The target was a DUF551 domain-containing protein.

Target sequence: MRYWSYNEQTKSLDDSIVVTVSEDEILDMYWSWWYSKMCEKFGPEVVYRDYTKQDCIDDWVVVHWAWEVKDDETN

Starting nanobody, numbered sequentially along the chain: QVQLQESGGGLVQPGGSLRLSCAASGSVSSILAMGWYRQPPGKQREWVATIPKSGLILYADSVKGRFAISRDNAKNTVYLQMNDLKPEDTAVYYCNARTRTSESWGQGTQVTVSS

Structure prediction before any mutation:
Amino acid sequence: MRYWSYNEQTKSLDDSIVVTVSEDEILDMYWSWWYSKMCEKFGPEVVYRDYTKQDCIDDWVVVHWAWEVKDDETN
Amino acid sequence: QVQLQESGGGLVQPGGSLRLSCAASGSVSSILAMGWYRQPPGKQREWVATIPKSGLILYADSVKGRFAISRDNAKNTVYLQMNDLKPEDTAVYYCNARTRTSESWGQGTQVTVSS
């Protein structure tokens, strides 16, 4: 399972408070909102056919300035 | 890994328009998003707009409705169309590219909005 770290306060350079989340937790937080916004923009048929949960995770990563945590670094 | 080159800055009057370009080269297949930031004189760099791979574009509130980001995938180039420019838009504008583990920045292009 892939994990991501980010600074929840400011999406910025301040690393005093870093939060780590799994991709399952990202989907729990973001999927419903993201899917709704994608459908609003592109139409539900296009979103259902052409977009995946990985696309949602990728967008979340971009929005939060998140960095991938490698498995050996979490252990 | 990813190199970015901005162009298109200049001097314009308030209410005017400019179009910035940012060409990406190198490891472009790893890019998750491209975007624009700006650094006003004497201030910290601030986020302006982002175009992720999905196409779900995001804007800062201060530019919403006035700026439009777009992408030409064949040219690996991102554009920022800036309309209704105001003096507070004066800044060095930087292109940014994000991968899973890194980010790259251009050298910046100056935009000056002055009567």

All structures and binding outcomes here were computational predictions, and none was measured.

The first variant combined the binder mutations Thr50Trp and Ser102Ile. Thr50 in CDR2 had grazed target Val62, while Ser102 in CDR3 had no consistent contact. In silico, the pair lowered affinity, so the starting design remained the running best. The variant could not be placed reliably, and neither mutation could be blamed alone.

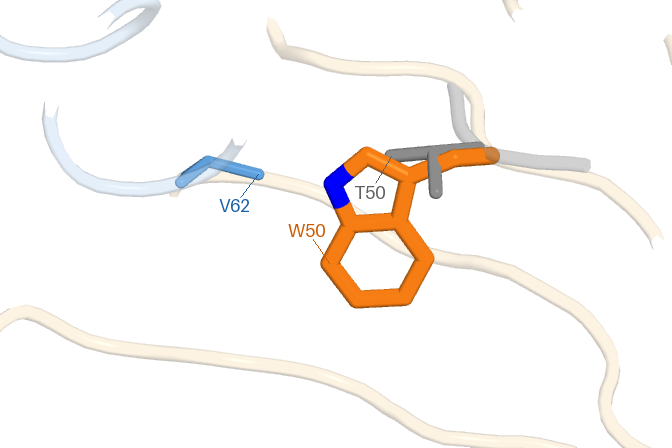
Thr50Trp near target Val62, with the old side chain gray, the new one orange and target residues blue. The close-ups each come from a single predicted structure, whose polar contacts are dashed; the text follows the consensus of the predictions, so the two can differ.

Thr101Val changed a CDR3 residue with no regular partner. Predicted engagement of the target persisted about unchanged, and the mutation was not kept. Valine only brushed target Lys70, probably too lightly to matter.

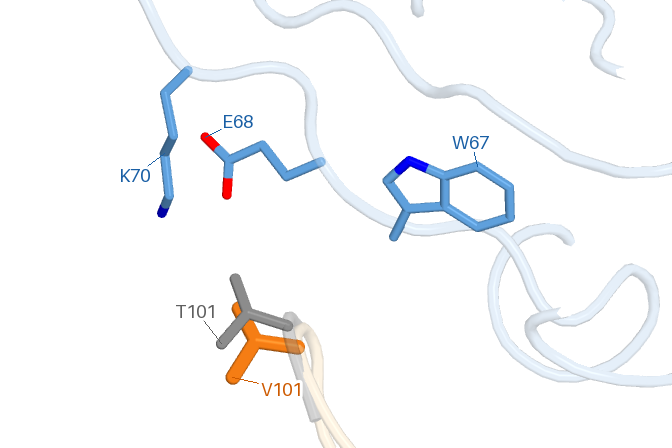
Thr101Val with target Trp67, Glu68 and Lys70.

Next came Ser30Glu in CDR1, Pro52Leu in CDR2 and Thr101Ser in CDR3. Only Pro52 had a steady contact, against target Asp59. Introducing all three improved predicted binding, giving a new running best. Leu52 reached target Val62 as well as Asp59, while Glu30 and Ser101 stayed unengaged. Binder Leu32 and Arg100 gained packing and a salt bridge, respectively, with target Asp58, although Tyr37 lost its hydrogen bond to target Trp65. Extra hydrophobic contact plausibly helped, but this variant did not isolate it.

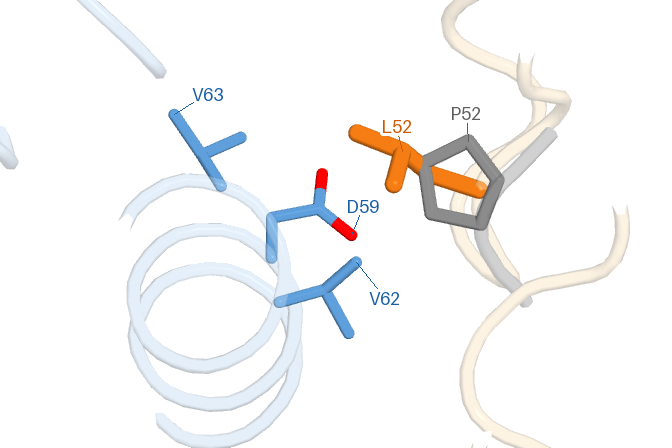
Pro52Leu with target Asp59, Val62 and Val63.

Leu58Asn replaced a CDR2 leucine that by now only skimmed target Val63. The variant was predicted to bind more tightly than the running best and was adopted. Asn58 made no lasting contact, and binder Arg98 lost a hydrogen bond to the target's Ala66 backbone, so the contacts did not explain the gain.

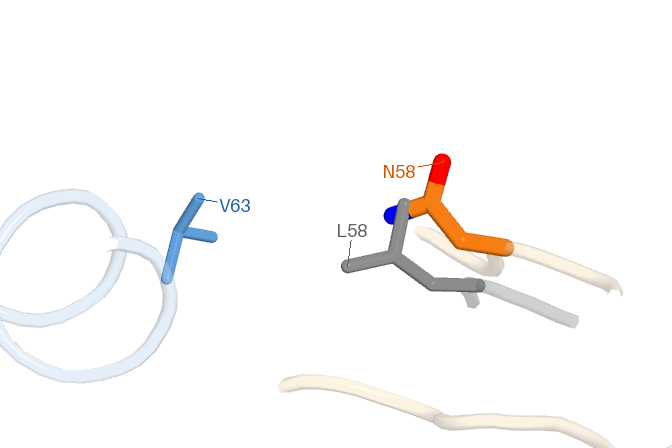
Leu58Asn beside target Val63.

Ala33Gly removed a CDR1 methyl group that had rested on target Val62. It made for a better binder in the model and was carried forward. Glycine hardly touched Val62, but binder Leu52 reached target Val63, and the hydrogen bonds from Tyr37 to target Trp65 and from Arg98 to target Ala66 returned, although Arg98 gave up other contacts. Removing the methyl may have let neighboring residues settle closer.

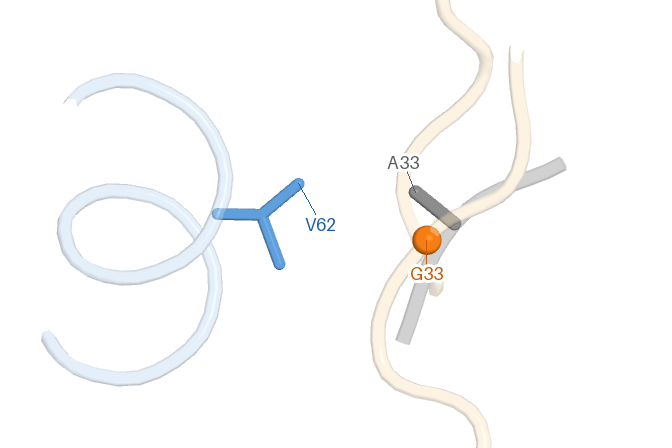
Ala33Gly beside target Val62.

Gly33Leu then put a branched side chain at that glancing contact with target Val62. Computed affinity fell sharply, so glycine stayed. Leucine did pack against Val62, but binder Leu52 lost its contact there and Tyr37 lost its hold on target Trp65. Glycine beat both alanine and leucine, suggesting that bulk here obstructed more valuable contacts.

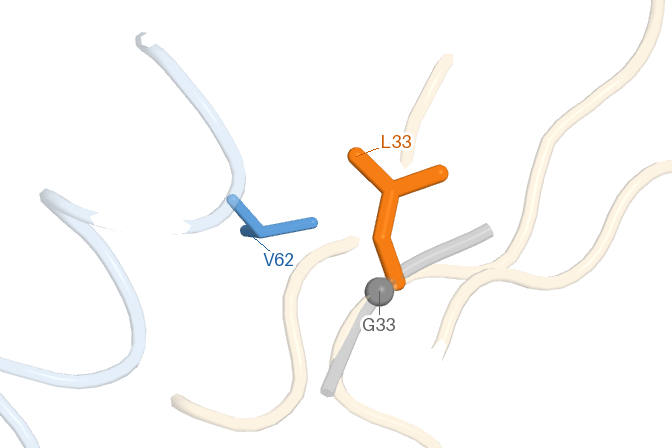
Gly33Leu beside target Val62.

Leu52Arg, Ile57Val and Arg100Leu arrived together. Leu52 had covered target Asp59, Val62 and Val63, and Ile57 had grazed target Lys41. Arg100 had lain against target Trp4 and paired with Asp58. Modelled engagement waned drastically, and the variant was dropped. No dependable pose emerged. Placing charge beside the valines and removing a salt bridge were both plausible causes.

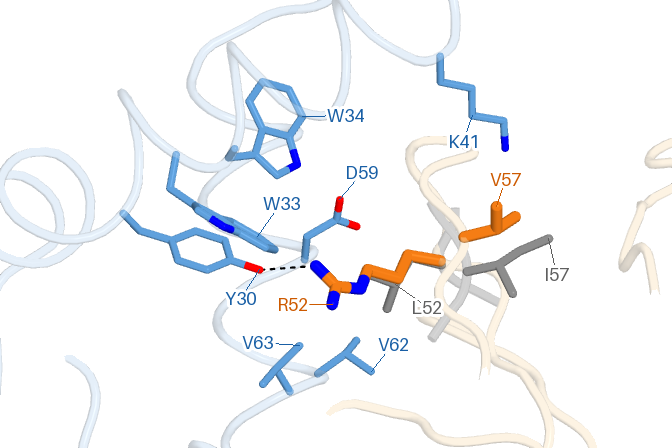
Leu52Arg and Ile57Val with target residues including Lys41, Asp59, Val62 and Val63.

Leu52Asn, Ser54Gly and Leu56Ile all altered CDR2. Alongside Leu52's valine contacts, Ser54 had touched target Met38 and hydrogen-bonded to Asp59 and the Tyr51 backbone, while Leu56 had leaned on target Lys37 and Met38. Introducing them brought a steep decline in predicted binding, and none was kept. The binding orientation became uncertain, perhaps because hydrophobic packing and the serine hydroxyl went at once.

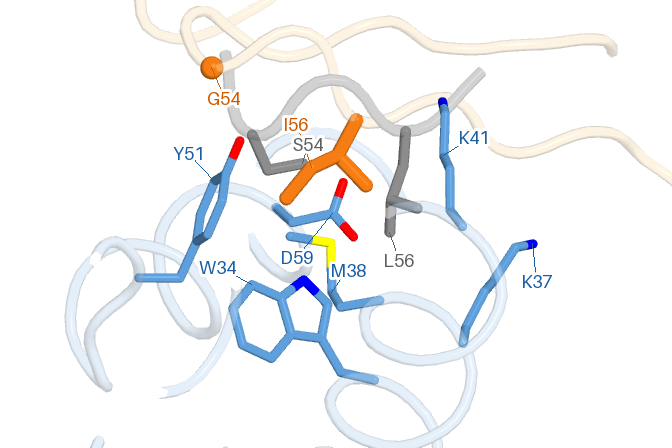
Leu56Ile and Ser54Gly with target residues including Lys37, Met38, Tyr51 and Asp59.

Arg100Asn changed only the CDR3 arginine, which had contacted target Trp4 and Asp58 but also sat near the like-charged target Arg2. The variant was expected to bind less tightly than the running best, so arginine remained. Asparagine merely brushed Trp4. The salt bridge and packing apparently outweighed any repulsion.

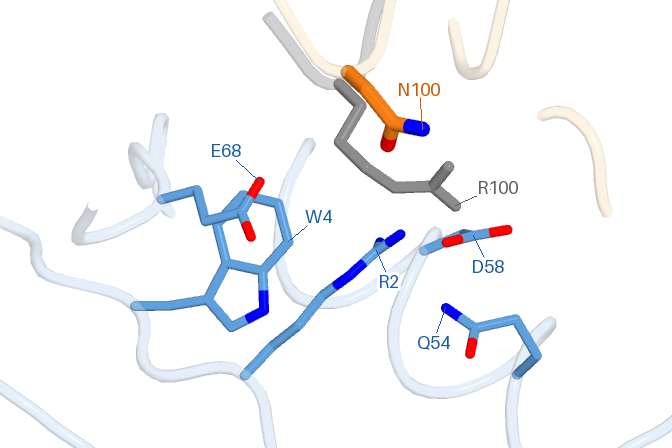
Arg100Asn with target residues including Arg2, Trp4 and Asp58.

Glu103Tyr replaced a CDR3 glutamate lying against target Trp65. It made for a better predicted binder and became the running best. Tyrosine kept the packing and added a hydrogen bond to the Trp65 backbone. An aromatic ring probably suited the tryptophan better than a carboxylate did.

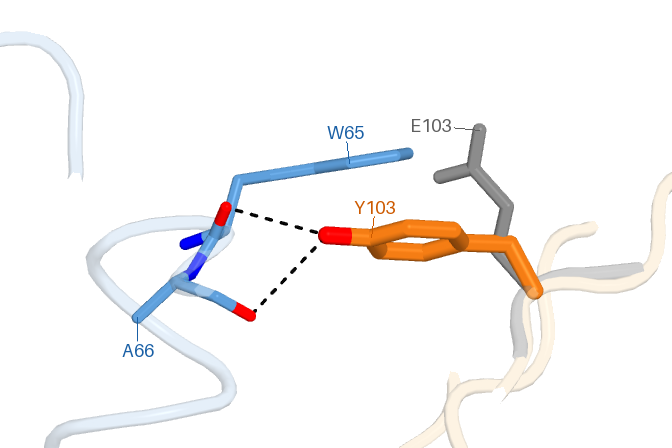
Glu103Tyr with target Trp65 and Ala66.

Leu52Lys and Ser54Arg replaced two CDR2 residues touching target Asp59, the leucine also covering Val62 and Val63. In silico, affinity dropped greatly, and both were discarded. No trustworthy complex was obtained. Despite the nearby acid, long cationic side chains may have fitted this patch poorly.

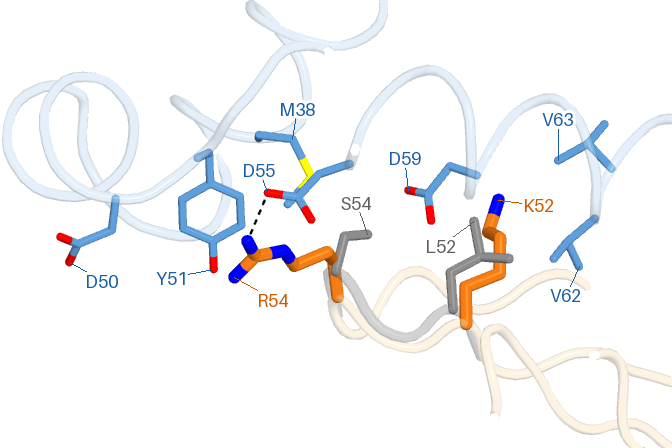
Ser54Arg and Leu52Lys with target residues including Met38, Asp59 and Val62.

Leu52Pro restored the starting residue where leucine had spanned target Asp59, Val62 and Val63. Predicted engagement waned severely, so leucine stayed. Proline retained only Asp59. Binder Leu32 also lost target Val62, and Ser54 lost its backbone hydrogen bond with target Tyr51. This isolated the value of Leu52, which likely came from its reach across both valines.

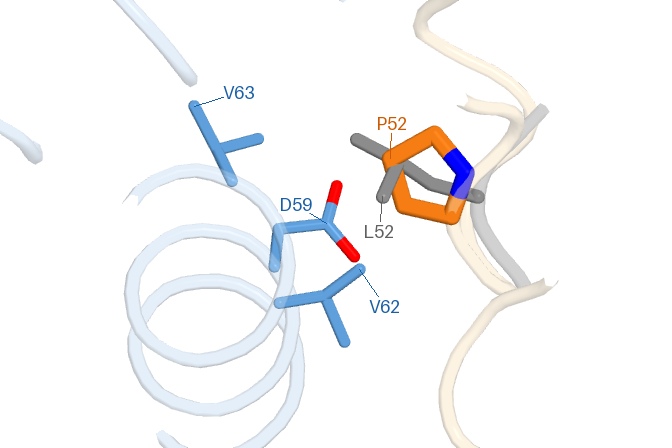
Leu52Pro with target Asp59, Val62 and Val63.

Ser102Gly and Tyr103Glu changed an unengaged CDR3 serine and the tyrosine on target Trp65. Introducing them gave a decline in computed binding, and neither was retained. Neither new residue held a contact, and binder Trp105 also left Trp65. Given the earlier Glu103Tyr result, losing tyrosine was the likelier cause.

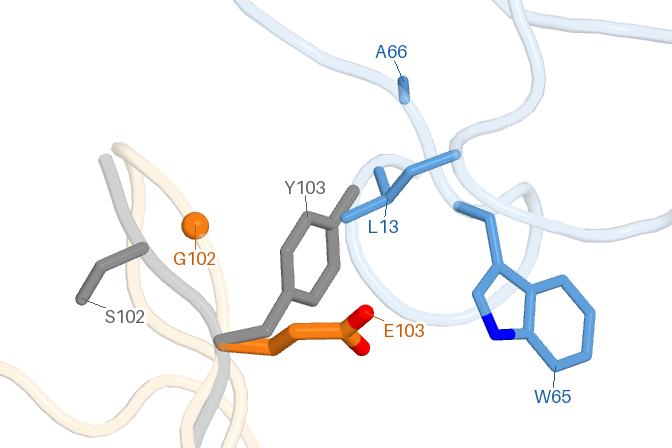
Tyr103Glu and Ser102Gly with target Leu13, Trp65 and Ala66.

Gly55Met added a side chain where the CDR2 backbone hydrogen-bonded to target Lys41. The variant was predicted to bind far less tightly than the running best and was set aside. The bond survived and methionine added packing against target Phe42, so contacts did not account for the loss. The loop may have needed a backbone shape that glycine adopts most easily.

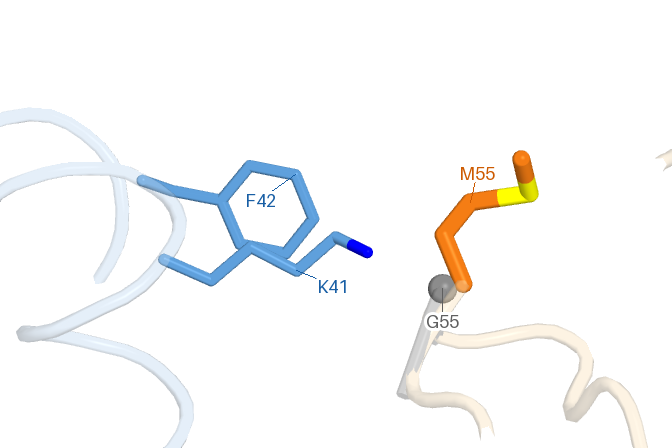
Gly55Met with target Lys41 and Phe42.

Ile57Thr was then combined with Ser102Gly and Tyr103Glu. Ile57 had skimmed target Lys41, Ser102 had been free, and Tyr103 had held target Trp65. The trio made for a much worse binder in the model and was dropped. Thr57 still grazed Lys41 and Glu103 met target Leu13, but Trp65 lost its hydrogen bond with binder Tyr37 and its packing with Trp105. The loss exceeded that of the pair alone, hinting that Ile57 supported CDR2.

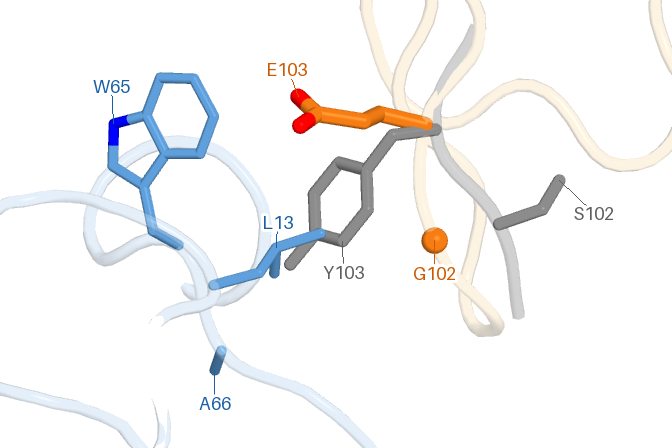
Tyr103Glu and Ser102Gly in the triple variant, with target Leu13, Trp65 and Ala66.

Leu32Val, Gly33Asp and Asn58Leu followed. Leu32 had rested on target Asp58 and Val62, while Gly33 and Asn58 had lightly touched target Val62 and Val63, respectively. In silico, affinity fell a long way, and the running best stood. The variant had no reliable placement. Aspartate may have brought unwelcome bulk and charge toward an acidic helix, though its effect was not isolated.

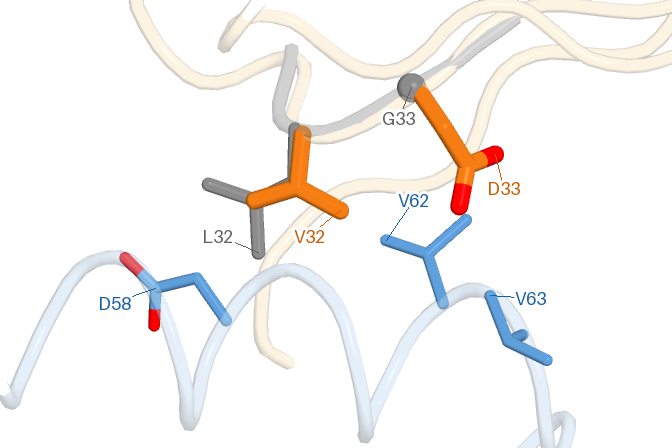
Leu32Val and Gly33Asp laid onto the earlier design's pose, with target Asp58, Val62 and Val63.

Leu52Arg, Ser54Arg and Gly55Asn changed the CDR2 residues that had contacted the target's valine pair, Asp59 and Lys41. Modelled engagement waned sharply, and all were rejected. No convincing pose formed. Earlier single mutations suggested that losing either Leu52 or Gly55 could have contributed.

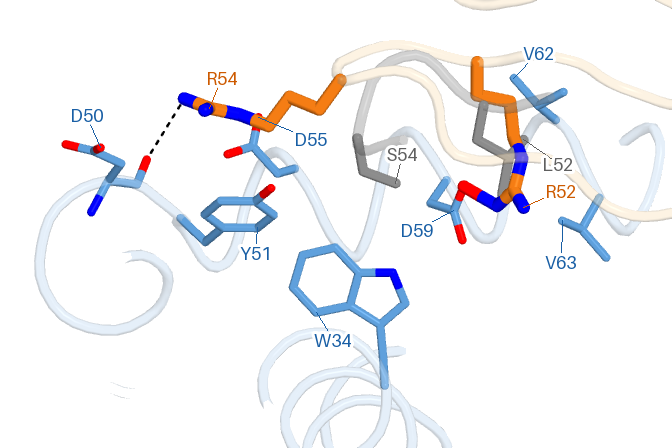
Ser54Arg and Leu52Arg with target residues including Tyr51, Asp59, Val62 and Val63.

Lys53Arg and Thr99Leu replaced a CDR2 lysine that had grazed target Asp59 and a CDR3 threonine without a stable partner. Introducing them improved predicted binding, and both were kept. Arg53 formed a salt bridge with target Asp58, while Leu99 remained unengaged. The bridge offered a plausible explanation, but an indirect contribution from Leu99 could not be excluded.

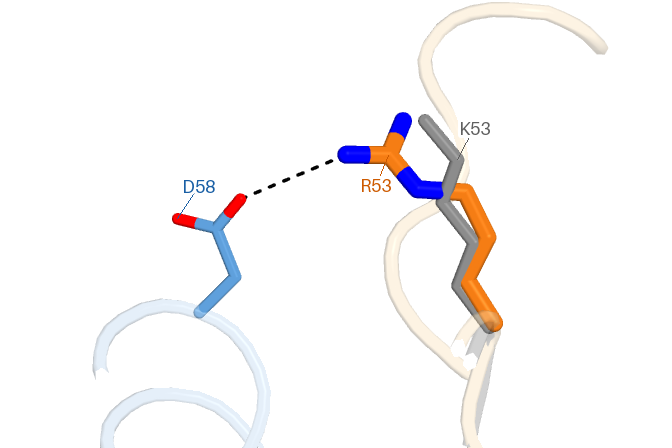
Lys53Arg beside target Asp58.

That variant was the overall best, with a confidently modelled interface and far better predicted binding than the start. It carried Ser30Glu, Ala33Gly, Pro52Leu, Lys53Arg, Leu58Asn, Thr99Leu, Thr101Ser and Glu103Tyr.

Final sequence: QVQLQESGGGLVQPGGSLRLSCAASGSVSEILGMGWYRQPPGKQREWVATILRSGLINYADSVKGRFAISRDNAKNTVYLQMNDLKPEDTAVYYCNARLRSSYSWGQGTQVTVSS

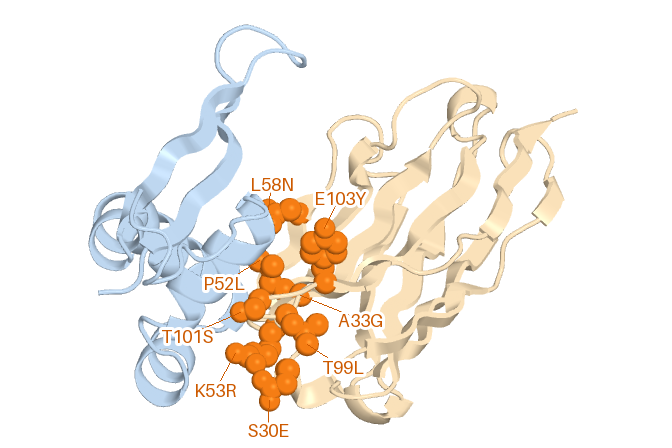
The final complex, with the target pale blue, the binder pale orange and side chains differing from the start as orange spheres.

The predictions favored a binder that covered the target's helical Val62 and Val63 with aliphatic side chains, chiefly Leu52, with Leu32 alongside. The adjacent target acids took polar partners: binder Arg53 and Arg100 for Asp58, and the small Ser54 for Asp59. Target Trp65 suited aromatic company from binder Tyr37, Tyr103 and Trp105. Binder Leu56 against target Lys37 and Met38, and binder Arg98 on the target's Ala66 backbone, rounded out the interface.

The predictions also favored glycine at binder positions 33 and 55, where larger residues added contacts yet fared worse. They argued against proline at 52 and against giving up Arg100 or Tyr103. Charged or polar residues at 52 and arginine at 54 also looked best avoided, though that evidence came only from combined mutations.